Designing a nanobody against an antibiotic biosynthesis monooxygenase

The target is an antibiotic biosynthesis monooxygenase from Gammaproteobacteria: MAIGIIARLKIKEGMNEEFEGIFLKLQAAVAEKEPGNNFYALHKSADDPQTYVVLEQYSDEDALKAHGGSDHFRSLGREMGKCMDGGPQLEQMQAV

The starting binder is a nanobody of 126 residues: EVQLVESGGGLVQAGDSLRLSCTASGRIISVLDKAWFRQAPGKEREFVSVISNDGGRTDYADSVRGRFSISADSAKNTVYLQMNSLKPEDTAVYYCAVVWVDPEGTDYDDWQITHWGQGTQVTVSS

Folding the sequences together gives this model.
């Protein structure tokens, strides 16, 4: 069963471009190294410039575990974390 | 929504044992590490213990290493903290947490936690 993830992120004032740059590196690494990732896409809120949502899908739980444990996610995640105002709000869903 | 509910806190004597439980309700991030933190009166919240999603890796703050043991039952969406040889300095509110990205050491920042529990009080009298 494919697994959907919504990640809502709040970005510190003035750090949007830096955050977006780091995310693009992460997105490229996910595309290159994670065959079990179906999509990994950043969206910016039209009404709040500091709010972003990442939409993600993985083929199964092992693919999601591989993402969370990957060197590229952990390294670039820590870089993104410096841009973030608090932790992400995450929701996990099953595809139908 | 994800909700984390701690239970098992209480008043005990120094040297006693206590077991905390944290049960997730709603949709949960099944592959993420789970952790315990605590906050003593007038102090900042501090890391206590973490367990990897598969139970294969655990870590502990130095102040509790050898006395506390973290475990998980994924079938019940529950993480446990067994606290042995309790001391008055262990008195705190204990919080369950879900870790988004682990630190390089044991120093956690707020951005690394995606979900916090409500907390359960542990009081250890001398």
């Amino acid at each position: 069963m494919a697994i959907g993830i919504i990640a809502r992120l709040k970005i510190k004032e003035g750090m949007n471009e830096e955050f977006e740059g780091i995310f693009l590196k992460l997105q490229a690494a996910v595309a290159e190294k994670e065959p079990g990732n179906n999509f990994y896409a950043l969206h910016k809120s039209a009404d709040d410039p500091q709010t972003y949502v990442v939409l993600e899908q993985y083929s199964d739980e092992d693919a999601l575990k591989a993402h969370g444990g990957s060197d590229h996610f952990r390294s670039l995640g820590r870089e993104m974390g410096k841009c973030m105002d608090g932790g992400p709000q995450l929701e996990q869903m099953q595809a139908v | 929504e994800v909700q984390l509910v701690e239970s098992g806190g209480g008043l005990v004597q120094a040297g006693d044992s206590l077991r905390l439980s944290c049960t997730a309700s709603g949709r949960i991030i099944s592959v993420l590490d789970k952790a315990w933190f605590r906050q003593a009166p007038g102090k900042e919240r501090e890391f206590v213990s973490v367990i990897s999603n598969d139970g294969g890796r655990t870590d502990y703050a130095d102040s509790v290493r050898g006395r506390f043991s973290i475990s998980a039952d994924s079938a019940k969406n529950t993480v446990y903290l067994q606290m042995n040889s309790l001391k008055p300095e262990d008195t705190a509110v204990y919080y369950c947490a879900v870790v988004w990205v682990d630190p390089e050491g044991t120093d956690y920042d707020d951005w690394q936690i995606t979900h916090w529990g409500q907390g359960t009080q542990v009081t250890v009298s001398s």

The site on the target spans helical residues from Glu61 to Lys82, a loop from Met84 to Pro88, and the strand residues Ile5 and Leu90 to Gln92. Initially, the binder's CDR1 loop meets Glu61, Leu64, Lys65 and the Leu90 strand, while CDR3 covers the surface from Phe73 to Leu90. Numbering runs sequentially along each chain and follows no antibody scheme. Each variant edits the best binder so far, called the template. All structures here, and all gains, losses and ties, are computed estimates rather than measurements.

1. With Ser30 to Asn and Trp111 to Asp in place, predicted binding is weaker than for the template. In CDR1, Ser30 hydrogen-bonds to the target's Glu61 and Gln92, and Asn keeps neither bond. In CDR3, Trp111 lies against the target's Arg78, Gly81 and Gly86, a surface that the small, charged Asp only skims. Either loss could explain the result, and neither edit is kept.

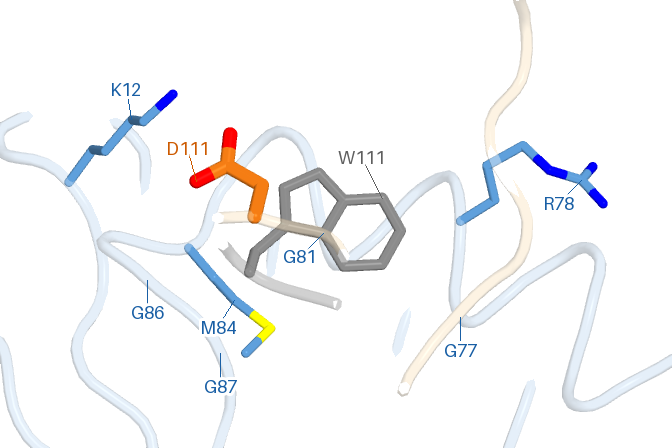
Trp111 to Asp near the target's Arg78, Gly81 and Gly86, with the old side chain gray, the new one orange and target residues blue. Throughout, dashed lines are the polar contacts of just the one model drawn; the discussion ignores those that don't recur across predictions.

2. Carrying Asn53 to Phe, the binder is improved in predicted binding. Asn53, in CDR2, hardly reaches the target's Lys65, whereas Phe rests against it. Lysine has a long hydrocarbon stem beneath its charge, which plausibly suits an aromatic ring. The binder's Thr114 also trades its hydrogen bond to the target's Pro88 for a packing contact. Phe53 joins the template.

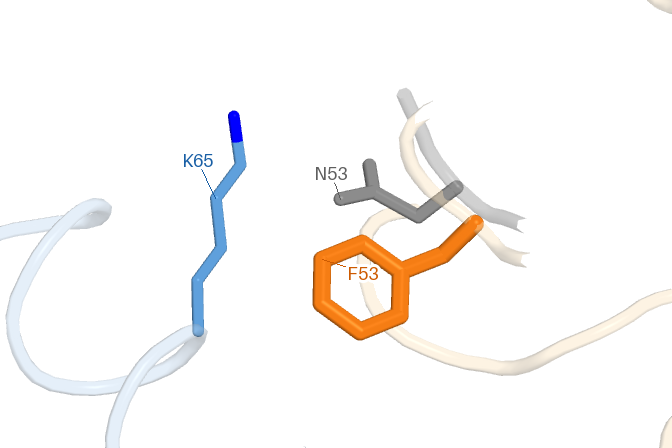
Asn53 to Phe beside the target's Lys65.

3. The change is Trp100 to His with Trp111 to Leu, and the computed verdict is destabilizing for binding. In CDR3, His100 retains the target's Phe73 and Pro88 but loses Met84, and Leu111 finds no lasting partner. The binder shifts, and its Asp102 loses a salt bridge to the target's Arg78. The smaller side chains probably cover this surface less well. The template stands.

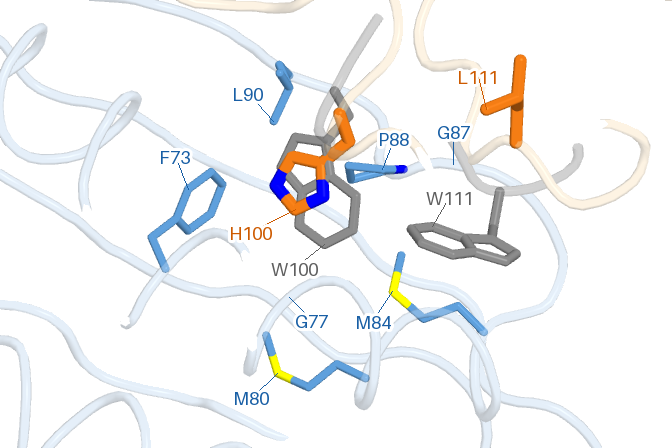
Trp100 to His and Trp111 to Leu, with the target's Phe73, Met84 and Pro88.

4. Against the template, Leu32 to Ile with Asp110 to Glu is predicted to lose heavily on binding. Leu32, in CDR1, sits against the target's Leu90, which Ile, branching closer to the backbone, only grazes. Position 110, in CDR3, stays at the fringe of the target's Gly86 and Gly87. These modest changes do not explain so large a drop, and both edits are discarded.

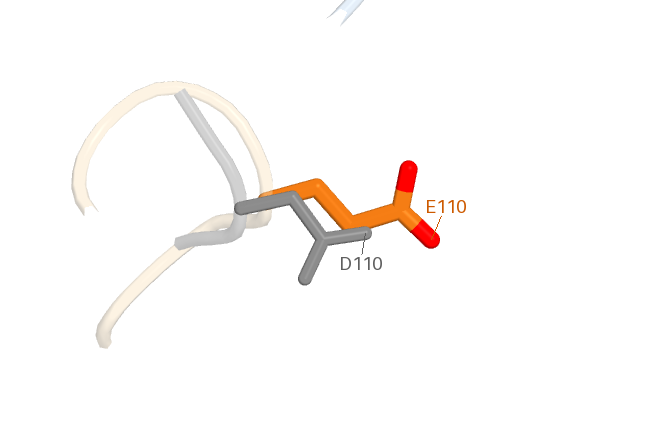
Asp110 to Glu, with no target residue near enough to draw.

5. With Glu104 to Trp in place, modelled binding is weaker. Glu104, in CDR3, lies against the target's Arg78, while Trp makes no persistent contact. The binder's Val101 also loses its hold on the target's Phe73 and Arg74. An acidic side chain seems to suit this arginine-rich patch better than a bulky ring, and Glu104 stays.

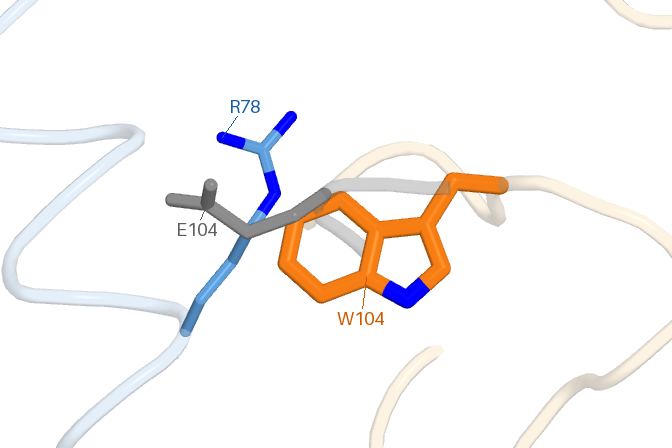
Glu104 to Trp near the target's Arg78, with the old binder laid onto the new pose.

6. Carrying Ser52 to Arg and Asp102 to Gly, the binder is expected to bind better. In CDR2, Ser52 has no stable partner, but the longer Arg hydrogen-bonds to the backbone of the target's Gly69, despite approaching the like-charged Arg74. Gly102 gives up the salt bridges to the target's Arg74 and Arg78 while keeping a backbone hydrogen bond to Arg78. Those bridges are evidently dispensable in this combination, though neither edit can be credited alone. Both enter the template.

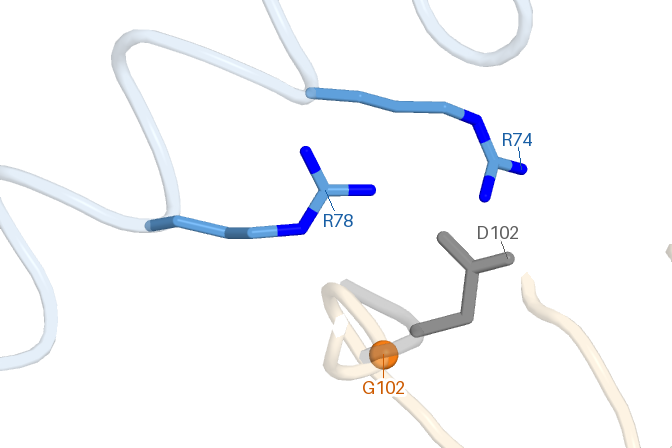
Asp102 to Gly beside the target's Arg74 and Arg78.

7. For Phe53 to Met with Asp110 to Leu, the computed verdict is strongly destabilizing for binding. In the template, Phe53 now covers the target's Lys65, Gly68 and Gly69, and Met holds none of them. Glycines leave the helix backbone exposed, which may favor a flat ring over a flexible chain. Leu110 remains peripheral, while the binder's Leu32 and Asp33 lose the target's Leu90 and Arg74, respectively. Neither edit is kept.

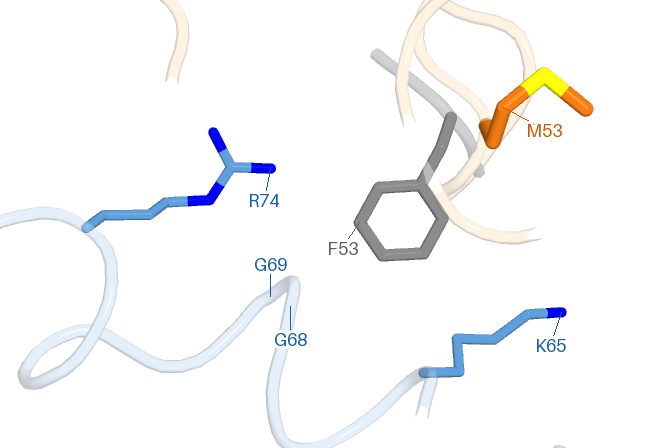
Phe53 to Met, with the target's Lys65, Gly68, Gly69 and Arg74.

8. Against the template, Asp33 to Glu with Asp110 to Asn likely loses on binding, by prediction. In CDR1, Glu33 preserves the salt bridge to the target's Arg74, while Asn110 loses a faint contact with Gly86 and Gly87. The binder's Arg52 no longer bonds to the target's Gly69, and its Arg57 comes near Arg74. The longer acid may disturb its neighbors, but its effect is not isolated. The template is unchanged.

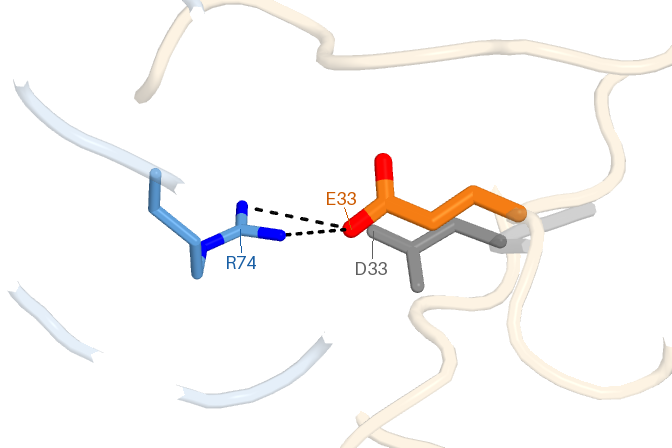
Asp33 to Glu beside the target's Arg74.

9. With Phe53 to Gly and Trp111 to Gly in place, predicted binding is far weaker. Position 53 lets go of the target's Lys65, Gly68 and Gly69. Position 111 loses its close fit against the target's Arg78, Gly81 and Gly86, along with a hydrogen bond to the Gly81 backbone. Removing both rings presumably leaves much less surface buried, and the template keeps them.

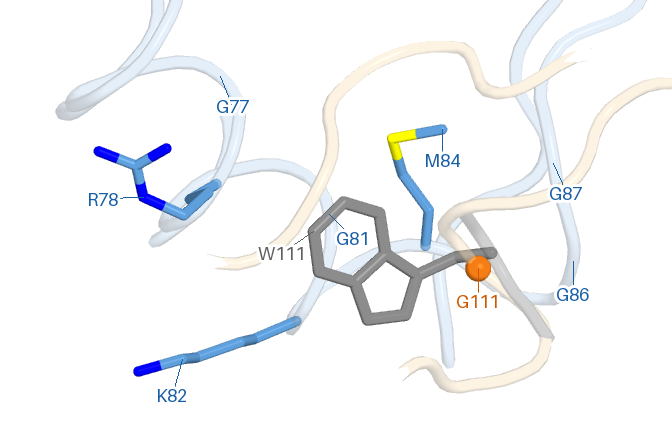
Trp111 to Gly, with the target's Arg78, Gly81 and Gly86.

10. Carrying Val31 to Thr, the binder is essentially unchanged in predicted binding. This CDR1 position still rests on the target's Leu64 and Lys65, although contact with Gly68 lapses. Thr has nearly the shape of Val, which may be why its hydroxyl is tolerated. Val31 stays.

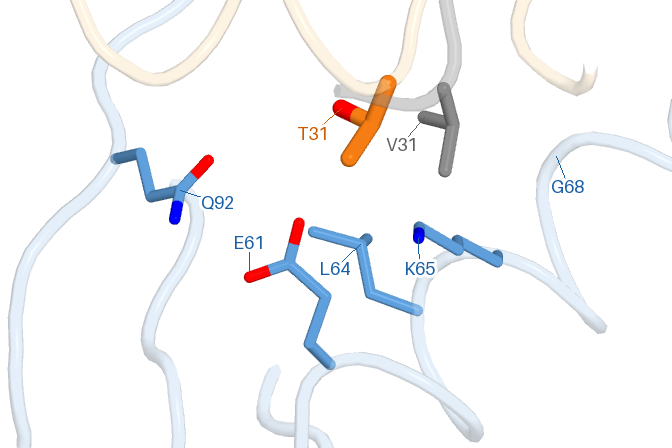
Val31 to Thr among the target's Leu64, Lys65 and Gly68.

11. The edit Asp33 to Pro is computed to be strongly destabilizing for binding. The salt bridge to the target's Arg74 disappears, and Pro makes no contact in its place. The binder's Val31, Leu32 and Arg52 also lose interactions with the target's Gly68, Leu90 and Gly69, respectively. Both the missing charge and proline's backbone constraint may contribute. Asp33 is retained.

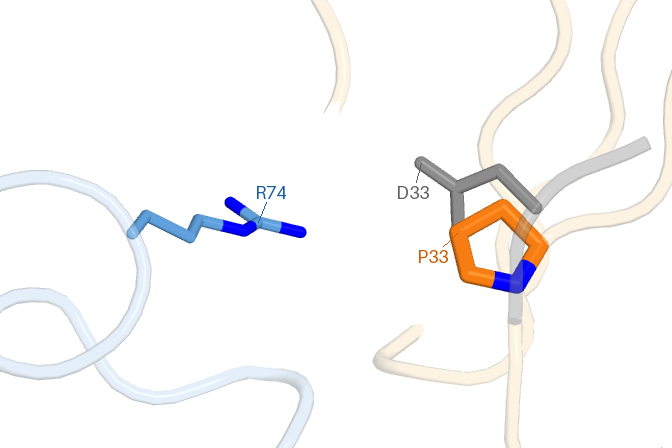
Asp33 to Pro near the target's Arg74.

12. Against the template, Trp100 to Phe with Trp111 to Phe is expected to lose on binding. Phe100 keeps the contacts with the target's Phe73, Gly77, Met84 and Pro88. Phe111, however, comes away from Arg78, Gly81 and Gly86, and it lacks the ring NH that can bond to the Gly81 backbone. This points toward position 111 without proving it responsible. Both tryptophans stay.

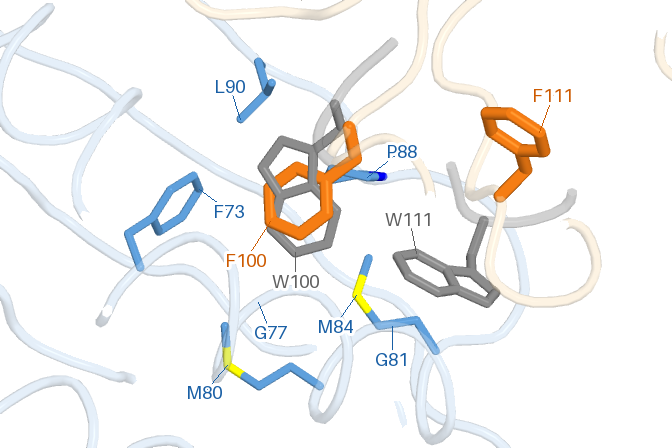
Trp100 to Phe and Trp111 to Phe, with the target's Phe73, Gly81, Met84 and Pro88.

13. With Ile29 to Val and Pro103 to Ser in place, modelled binding is stronger. In CDR1, Val29 keeps the target's Ile5 and Leu90 and adds Glu91, while the binder's Ser30 gains hydrogen bonds to Gln92. In CDR3, position 103 only brushes the target's Arg78 before and after. The smaller Val may let CDR1 settle against the strand, or Ser may relax CDR3. Both edits are carried forward.

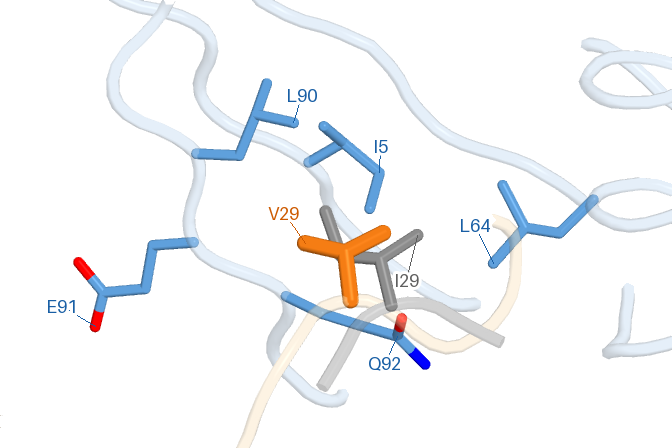
Ile29 to Val, with the target's Ile5, Leu90, Glu91 and Gln92.

14. Carrying Gly102 to Pro and Asp109 to Leu, the binder is greatly impaired in predicted binding. Pro102 keeps the backbone bond to the target's Arg78 and adds contact with Arg74, while position 109, also in CDR3, engages the target in neither form. Elsewhere, the binder's Ser30 loses its bond to Glu61, and Arg52 its packing against Gly69. The contacts at the edited positions do not explain the drop. Neither edit is kept.

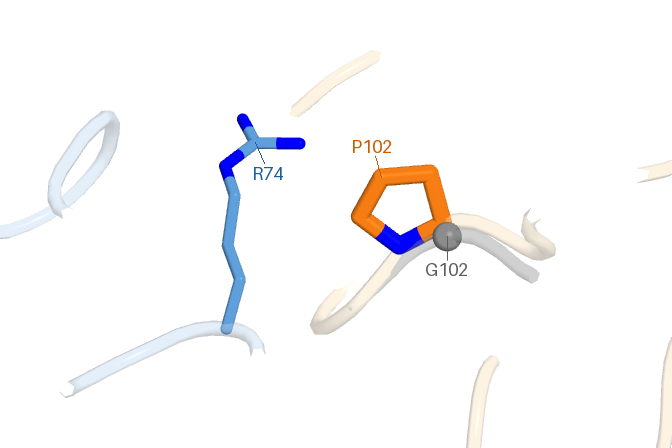
Gly102 to Pro beside the target's Arg74.

15. For Gly102 to Pro with Trp111 to Gly, the computed verdict is neutral for binding. Pro102 again meets the target's Arg74, while Gly111 gives up the close fit against Arg78 and Gly81. New interactions may compensate: the binder's Glu104 forms a salt bridge with Arg78, and its Ile113 makes a backbone hydrogen bond with Gly87. Thus Pro102 is not always costly, nor Trp111 always required. The template stands.

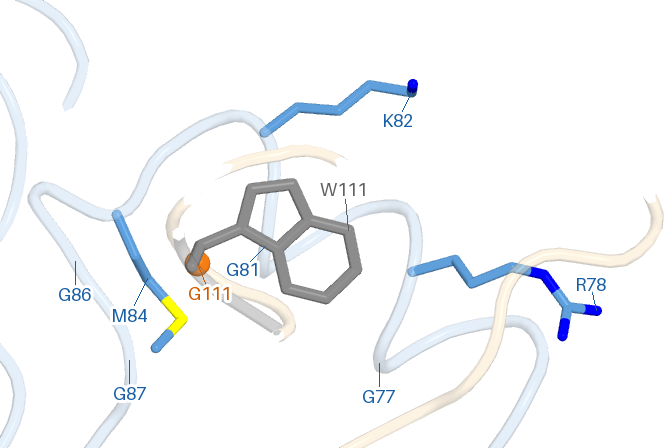
Trp111 to Gly, with the target's Arg78, Gly81, Met84 and Gly87.

16. Against the template, Ile113 to Tyr is predicted to lose on binding by a wide margin. Either side chain at this CDR3 position only grazes the target's Gly87. Yet in CDR1, Val29 loses the target's Leu90 and Glu91, and Ser30 loses its bond to Glu61. The larger ring may therefore act indirectly, by altering how the loops sit. Ile113 stays.

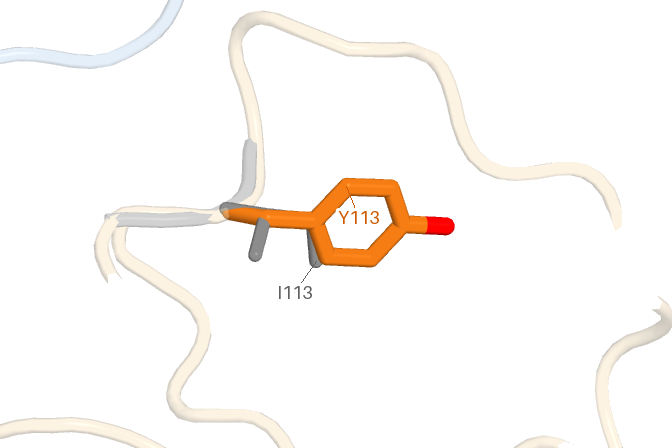
Ile113 to Tyr, with no target residue near enough to draw.

The best design is variant 13, which carries Ile29 to Val, Ser52 to Arg, Asn53 to Phe, Asp102 to Gly and Pro103 to Ser. It is predicted to bind far better than the starting binder, and its interface is modelled with confidence.

Its sequence is: EVQLVESGGGLVQAGDSLRLSCTASGRIVSVLDKAWFRQAPGKEREFVSVIRFDGGRTDYADSVRGRFSISADSAKNTVYLQMNSLKPEDTAVYYCAVVWVGSEGTDYDDWQITHWGQGTQVTVSS

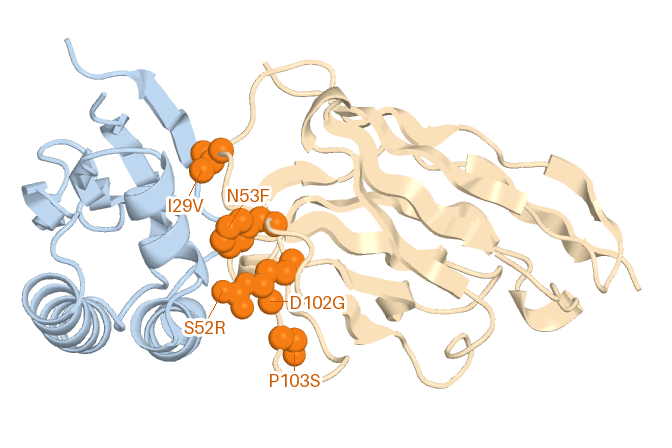
The whole final complex, with the target pale blue, the binder pale orange and the side chains that differ from the start as orange spheres.

Against this target, the predictions favor a CDR1 with compact side chains: Val29 and Leu32 against the target's Leu90, Ser30 bonding to Glu61 and Gln92, and Val or Thr at 31 against Leu64 and Lys65. Asp33 supplies a short acid for the target's Arg74. In CDR2 they favor an aromatic ring at 53 over the target's Lys65, Gly68 and Gly69, the only gain traced to a single edit. Arg52, reaching the Gly69 backbone, is favored together with Gly102.

In CDR3 they favor Trp100 and Val101 on the hydrophobic surface around the target's Phe73, with the Gly102 backbone and Glu104 meeting Arg78. Trp111 beside the target's Gly81 is the safer choice, although one combination ties without it. They disfavor Pro at 33, Trp at 104, Tyr at 113 and shrinking both tryptophans together. Every variant that replaces Asp110 also fares worse, though always alongside another edit, so even positions with little target contact call for care.